The target was the phosphonate metabolism protein/1,5-bisphosphokinase (PRPP-forming) PhnN from Gammaproteobacteria.

Target sequence: MKPTLFYLCAPSGAGKNALLSALQTIQTAPYIAIRTITRPADATEASEPVTEPEFQRLKTLGVFAMDWVAHGLSYGIRSTELEKADQIIINGSRAYWPIAKQQWPELALVTITVSEAILKSRLIARARESEFEIAARLKRNRQLANDLRLETPFCSITNDGTPQEMAAALMEAIACTSN

Starting minibinder sequence: SEREILRIARREGRRRARDYRRRVAERLAAGTLDEDDSDGFPANDYEDETDEQLIDFYAEVYYEMLGLPYPLNQ

This is the structural model for those sequences.
Amino acid sequence: MKPTLFYLCAPSGAGKNALLSALQTIQTAPYIAIRTITRPADATEASEPVTEPEFQRLKTLGVFAMDWVAHGLSYGIRSTELEKADQIIINGSRAYWPIAKQQWPELALVTITVSEAILKSRLIARARESEFEIAARLKRNRQLANDLRLETPFCSITNDGTPQEMAAALMEAIACTSN
Amino acid sequence: SEREILRIARREGRRRARDYRRRVAERLAAGTLDEDDSDGFPANDYEDETDEQLIDFYAEVYYEMLGLPYPLNQ
């Protein structure tokens, strides 16, 4: 059966926003669900900003198909967003995935990884981290990539090139799925 | 000694865990927390770890940089 709901998550720095931006240039790409987020009203993100009281009101009304909390911010996906197209991409949280999967078994997991060599070269070039901090970043990236790989994702995208190459890889995986 | 190295690694782990959590809180309060690491800070990489797990993680990094296996299988 061809998946219709794609749950996208990745470790920090893997390129999730770059992938999403590249997908928006492809007319046949899945619709990217708008997130409802309790950031300040003047946020510049392509999301629906609301206050925390309004978020809780919407949640009580049963508006969200999915909702989670990260670092004191509330995130939600309106049920109506899942009806916007035949295929939907959900910009999700790695930490929420186990709960989302249990609630929505039909979710197709899409992950992004970056090779350790590329991540290391980026961190060294940036020259903002100590040697210890770089080592910690590389070790954590390795752990998180392995954890997501063990989930047996629908598609695992390696960010070793351009955002367009990532988007093309996802579109190819979707196109190759048989009925 | 091996006991001395472990003590130092755990102390370093506690210091770095506190620093990481403080830096997350500062960004959240300032409204600059970015889950995609656009400013180079991995805000979401440790959100599902307890403080003890994060301390252990940093202690493991300390051992790894010395080229030593971490002695605790917790």

All structures were modelled, and each verdict on whether a mutation strengthened, weakened or maintained binding was computed rather than measured.

## Step 1: p.Leu33Trp

In the p.Leu33Trp variant, the binder's predicted hold on the target was essentially unchanged. Leu33, in the long loop between the binder's helices, had rested against target His71. Tryptophan kept this contact and also reached target Arg39, but the added surface brought no evident benefit, and leucine was retained.

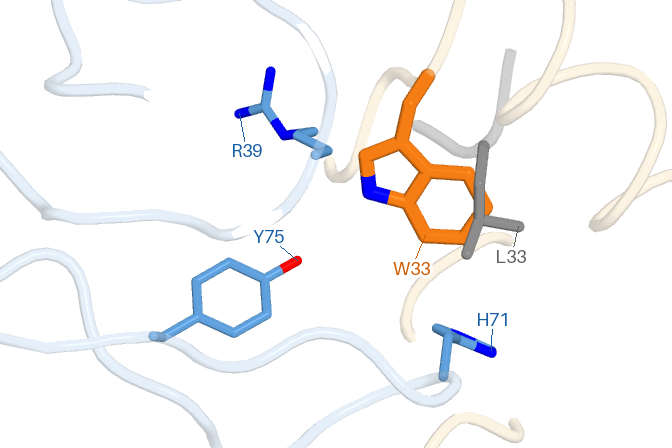
The p.Leu33Trp site, with the old side chain in gray, the new one in orange, and target Arg39, His71 and Tyr75 in blue. Only one of the repeated predictions is pictured each time, with dashes for its possible hydrogen bonds; the text follows the consensus of the predictions, so the two can differ.

## Step 2: p.Asp37Asn

The p.Asp37Asn variant was no different from the parent sequence in predicted binding. In the binder loop, Asp37 had lain against target Ser12 and Gly13 and formed a salt bridge with Arg137. The neutral asparagine only grazed Ser12, suggesting that the ion pair was dispensable. The mutation was not kept.

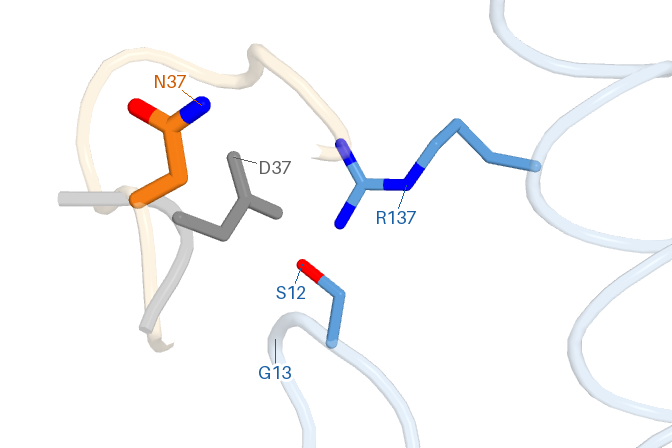
Close-up of p.Asp37Asn with target Ser12, Gly13 and Arg137.

## Step 3: p.Glu12Gln

The computed effect of p.Glu12Gln was that binding became neither stronger nor weaker. Glu12, in the binder's first helix, had only brushed target Phe132, and glutamine made no persistent contact. Charge probably mattered little at so peripheral a position, and glutamate stayed.

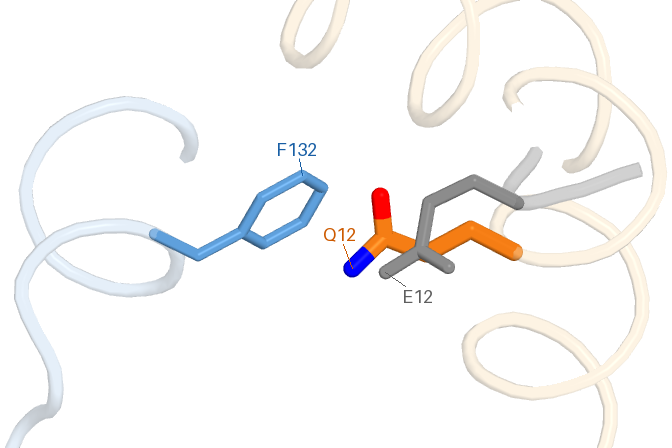
Close-up of p.Glu12Gln with target Phe132.

## Step 4: p.Asp45Glu

With p.Asp45Glu, the modelled hold on the target stayed about the same. Binder loop residue Asp45 had sat against target Ser12, Arg140 and Leu144, hydrogen bonding to Ser12 and, through its own backbone, to Arg140. The longer glutamate kept the packing and reached Pro11, but of these bonds preserved only that to the Ser12 backbone. Gains and losses may have offset each other, and aspartate was retained.

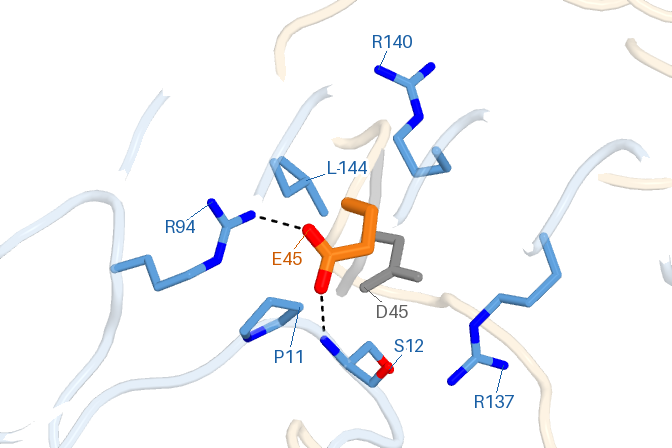
Close-up of p.Asp45Glu with target Pro11, Ser12, Arg94, Arg140 and Leu144.

## Step 5: p.Glu47Tyr

The p.Glu47Tyr variant was predicted to bind much as the parent sequence did. Glu47 of the binder loop had touched target Ala95, whereas the tyrosine ring lay against Ala70 and His71. Meanwhile, binder Val24 lost contact with His71, so the ring appeared to redistribute packing rather than add to it. It was not adopted.

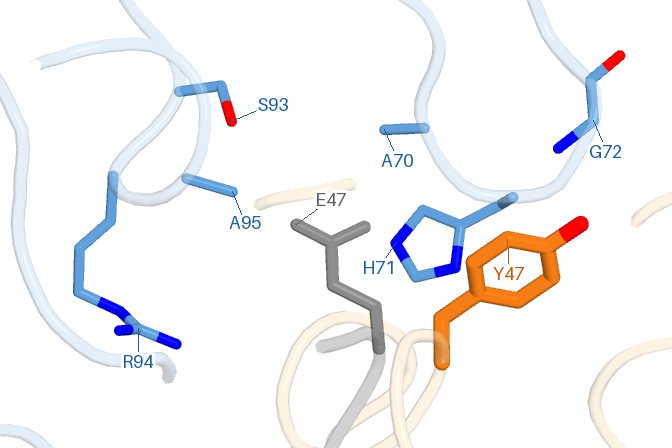
Close-up of p.Glu47Tyr with target Ala70, His71 and Ala95.

## Step 6: p.Leu33Gln

Predicted binding was neither strengthened nor weakened by p.Leu33Gln. Like leucine, glutamine rested on target His71, and it also met Leu73. Since aliphatic, aromatic and polar residues fared alike, this loop position seemed not to require a hydrophobic side chain. Leucine again remained.

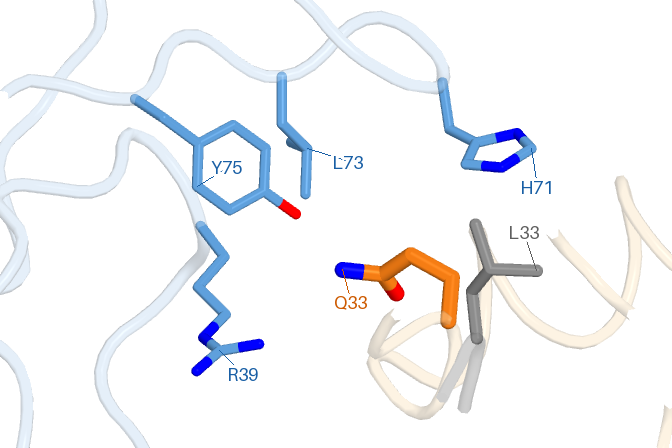
Close-up of p.Leu33Gln with target Arg39, His71, Leu73 and Tyr75.

## Step 7: p.Glu35Tyr

In the p.Glu35Tyr variant, the binder's computed hold was unaltered. Glu35, in the binder loop, had formed salt bridges with target Arg35 and Arg39 and a hydrogen bond with Tyr75. Tyrosine instead packed against Ala70, His71 and Tyr75 and hydrogen bonded to the Ala70 backbone. These contacts apparently compensated for the ion pairs without surpassing them, and the mutation was set aside.

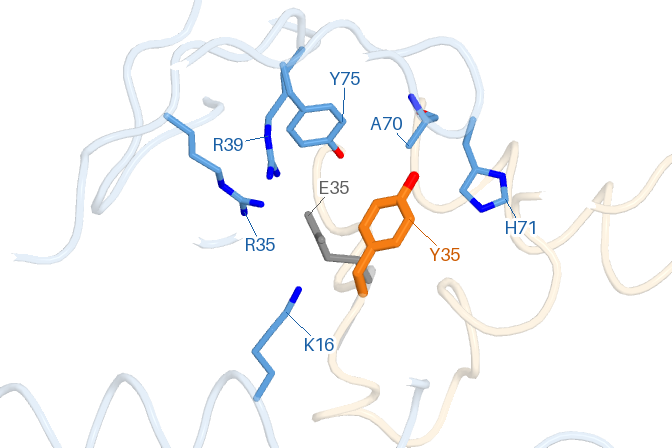
Close-up of p.Glu35Tyr with target Arg35, Arg39, Ala70, His71 and Tyr75.

## Step 8: p.Tyr62Met

The p.Tyr62Met variant matched the parent sequence in predicted binding. Tyr62, in the binder's second helix, had leaned on target Phe132, which methionine scarcely reached. Several other binder residues also covered Phe132, which may explain why this ring could be spared. Tyrosine was kept.

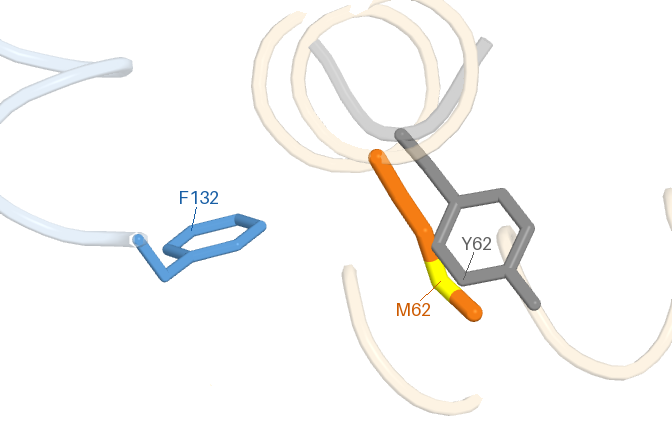
Close-up of p.Tyr62Met with target Phe132.

## Step 9: p.Pro42Gln

The expected effect of p.Pro42Gln on binding was negligible. Glutamine lay against target Arg137 as proline had done, suggesting that the binder loop did not depend on the rigid proline ring at this point. The parent sequence was left as it was.

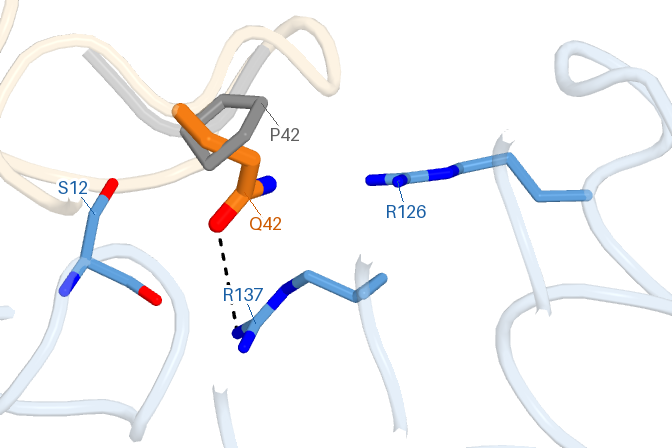
Close-up of p.Pro42Gln with target Ser12, Arg126 and Arg137.

## Step 10: p.Asp36Ser

With p.Asp36Ser, the predicted hold on the target was maintained. Binder loop residue Asp36 had packed against target Lys16 and Asn17. The smaller serine gave up Lys16 but hydrogen bonded to Asn17, an apparently even exchange that was not carried forward.

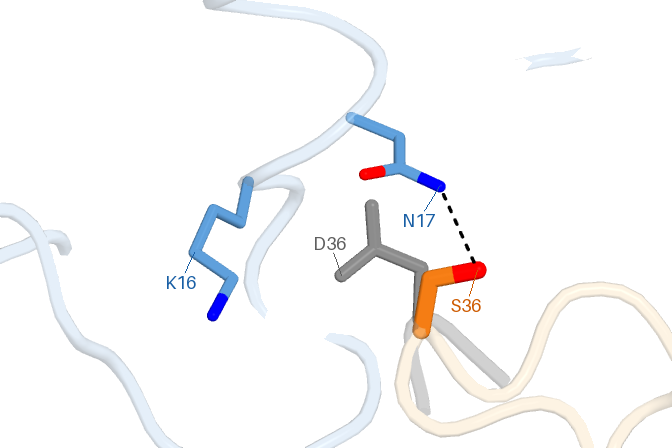
Close-up of p.Asp36Ser with target Lys16 and Asn17.

## Step 11: p.Pro42Asp

The p.Pro42Asp variant was comparable to the parent sequence in modelled binding. An acid might have paired with target Arg137, which the proline had touched, but aspartate settled against Ser12 instead. Nearby, binder Asp45 lost its hydrogen bond to the Ser12 backbone. Proline remained in place.

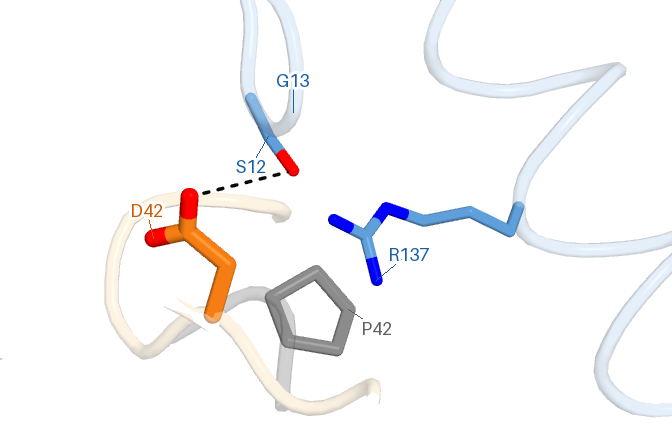
Close-up of p.Pro42Asp with target Ser12, Gly13 and Arg137.

## Step 12: p.Ala43Gln

Binding was predicted to be neither stronger nor weaker after p.Ala43Gln. The backbone of binder loop residue Ala43 had hydrogen bonded to target His71, whereas glutamine only skimmed Ser12 and His71. Other loop contacts were rearranged, with binder Asp34 gaining a salt bridge to target Arg39, which perhaps offset the loss. Alanine was retained.

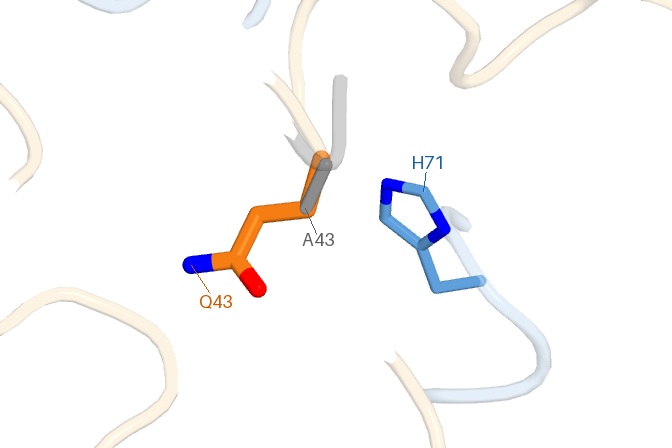
Close-up of p.Ala43Gln with target His71.

## Step 13: p.Glu49Arg

In the p.Glu49Arg variant, the binder's predicted hold was about the same. Glu49 of the binder loop had packed against target Arg140 and formed a salt bridge with it, and the mutation put a positive charge there instead. The contacts did not explain this tolerance, although binder Asp48 remained paired with Arg140. The mutation was not kept.

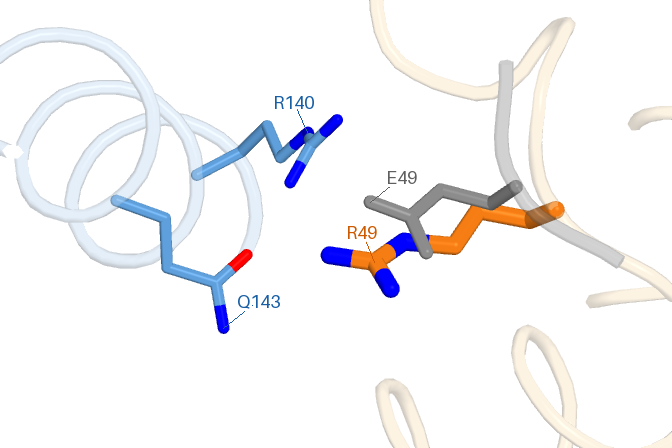
Close-up of p.Glu49Arg with target Arg140 and Gln143.

## Step 14: p.Val24Phe

The p.Val24Phe variant did not differ appreciably from the parent sequence in computed binding. Both side chains reached from the binder's first helix to target His71. With phenylalanine, binder Arg16 gained a salt bridge to target Glu133, but binder loop residues Pro42, Ala43 and Asp45 lost contacts. The extra bulk seemed to offer no net advantage, and valine stayed.

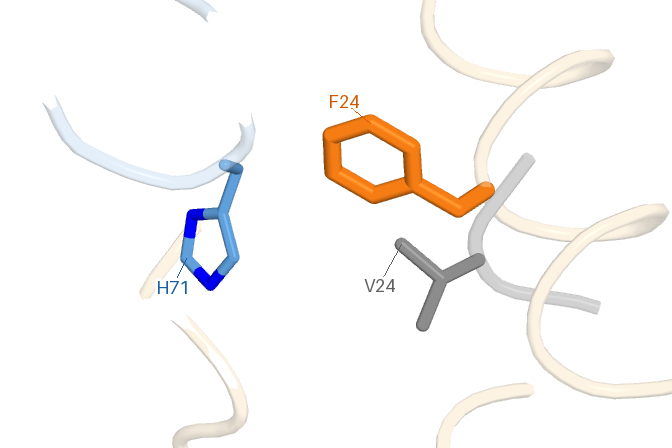
Close-up of p.Val24Phe with target His71.

## Step 15: p.Glu35Leu

The predicted effect of p.Glu35Leu was that binding became stronger. Leucine gave up the glutamate's salt bridges with target Arg35 and Arg39 and packed against Tyr75 in place of hydrogen bonding to it. Burying a carboxylate costs hydration, so a nonpolar residue may have suited this aromatic surface better. Removal of the charge could not be the whole explanation, however, since tyrosine had brought no improvement; the more compact shape of leucine plausibly mattered too. This variant became the parent sequence.

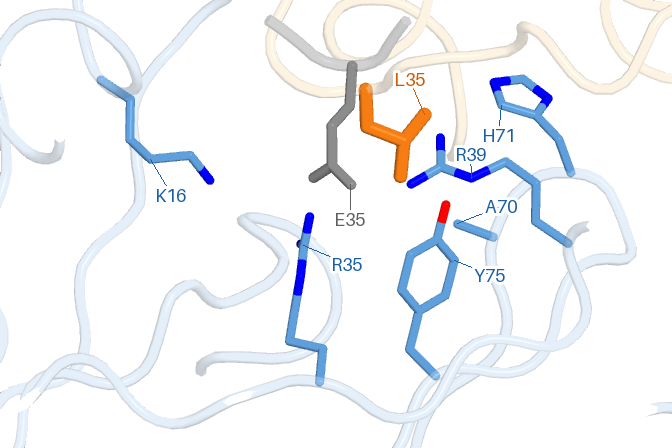
Close-up of p.Glu35Leu with target Arg35, Arg39, Ala70 and Tyr75.

## Step 16: p.Glu64Lys

With p.Glu64Lys, the modelled hold on the target was unchanged. In the new parent sequence, Glu64 of the second helix made only marginal contact with target Lys139 and Arg142, and lysine made no lasting contact. The flexible side chain could probably avoid these like charges by turning toward solvent. Glutamate was retained.

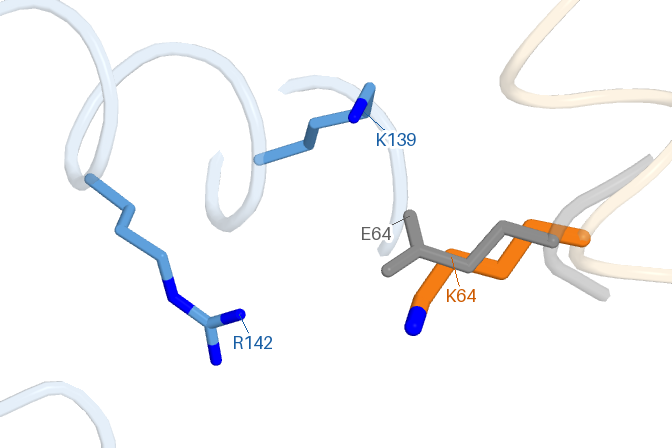
Close-up of p.Glu64Lys with target Lys139 and Arg142.

## Step 17: p.Phe57Glu

The p.Phe57Glu variant was predicted to be a weaker binder than the parent sequence. Phe57, in the binder's second helix, had packed against target Ala136, Lys139, Arg140 and Gln143. Glutamate formed a salt bridge with Lys139 and a hydrogen bond with Gln143 but lost that packing, while binder Asn44 and Asp45 lost hydrogen bonds to target Arg94 and Ser12, respectively. Despite its positive charge, this helical patch seemed to favor a ring that could cover alanine and the aliphatic stems of the longer side chains. Phenylalanine was kept.

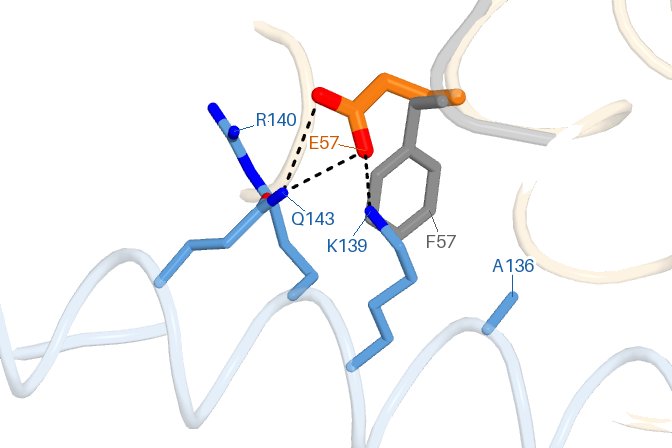
Close-up of p.Phe57Glu with target Ala136, Lys139, Arg140 and Gln143.

## Step 18: p.Asn44Ser

The computed effect of p.Asn44Ser was to strengthen binding. Binder loop residue Asn44 had hydrogen bonded to the backbone of target Ala10 and, through its own backbone, to Arg94. Serine kept only the latter bond, so the local contacts did not account for the gain. The smaller residue may have let the loop settle differently: binder Asp34 gained a salt bridge with target Arg39, and the backbone of binder Asp36 bonded to target Asn17, although Asp36 also approached the like-charged target Glu45. The mutation was carried forward.

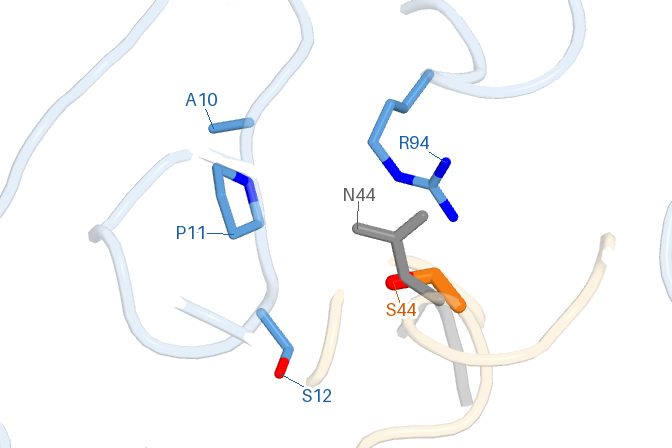
Close-up of p.Asn44Ser with target Ala10, Pro11, Ser12 and Arg94.

## The resulting design

The best design, p.Glu35Leu/p.Asn44Ser, had a confidently modelled interface and was predicted to bind more strongly than the starting sequence.

Final sequence: SEREILRIARREGRRRARDYRRRVAERLAAGTLDLDDSDGFPASDYEDETDEQLIDFYAEVYYEMLGLPYPLNQ

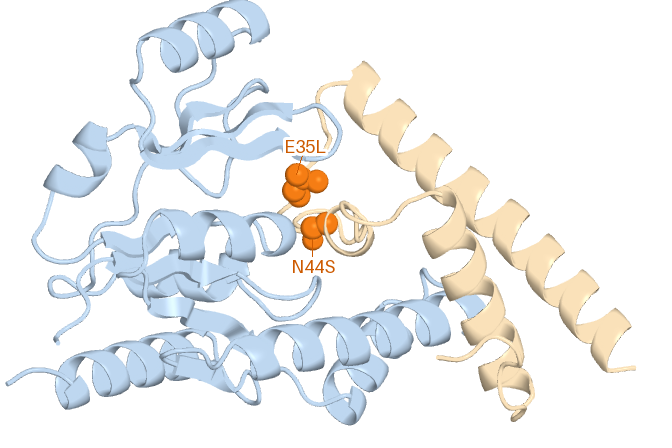
The whole final complex, with the target in pale blue, the binder in pale orange and the side chains that differ from the start as orange spheres.

## What the predictions favored

The predictions favored nonpolar packing on the target helix running from Glu131 to Gln143. Binder Phe57 had the clearest support, with Tyr58, Val61 and Met65 extending the patch, although these were not varied. In the binder loop, the preferred residues were a compact hydrophobe at position 35, against target Ala70 and Tyr75, and a small serine at position 44, beside target Arg94.

Binder Asp37, Asp45, Asp48 and Glu49 faced target Ser12, Arg94, Arg137 and Arg140, yet neutralizing Asp37 or reversing the charge of Glu49 left predicted binding intact. Added bulk near target His71, at binder positions 24, 33, 43 or 47, brought no predicted gain. The computations chiefly argued against trading the aromatic packing at position 57 for a salt bridge, and against assuming that a basic target surface is always best met with an acid.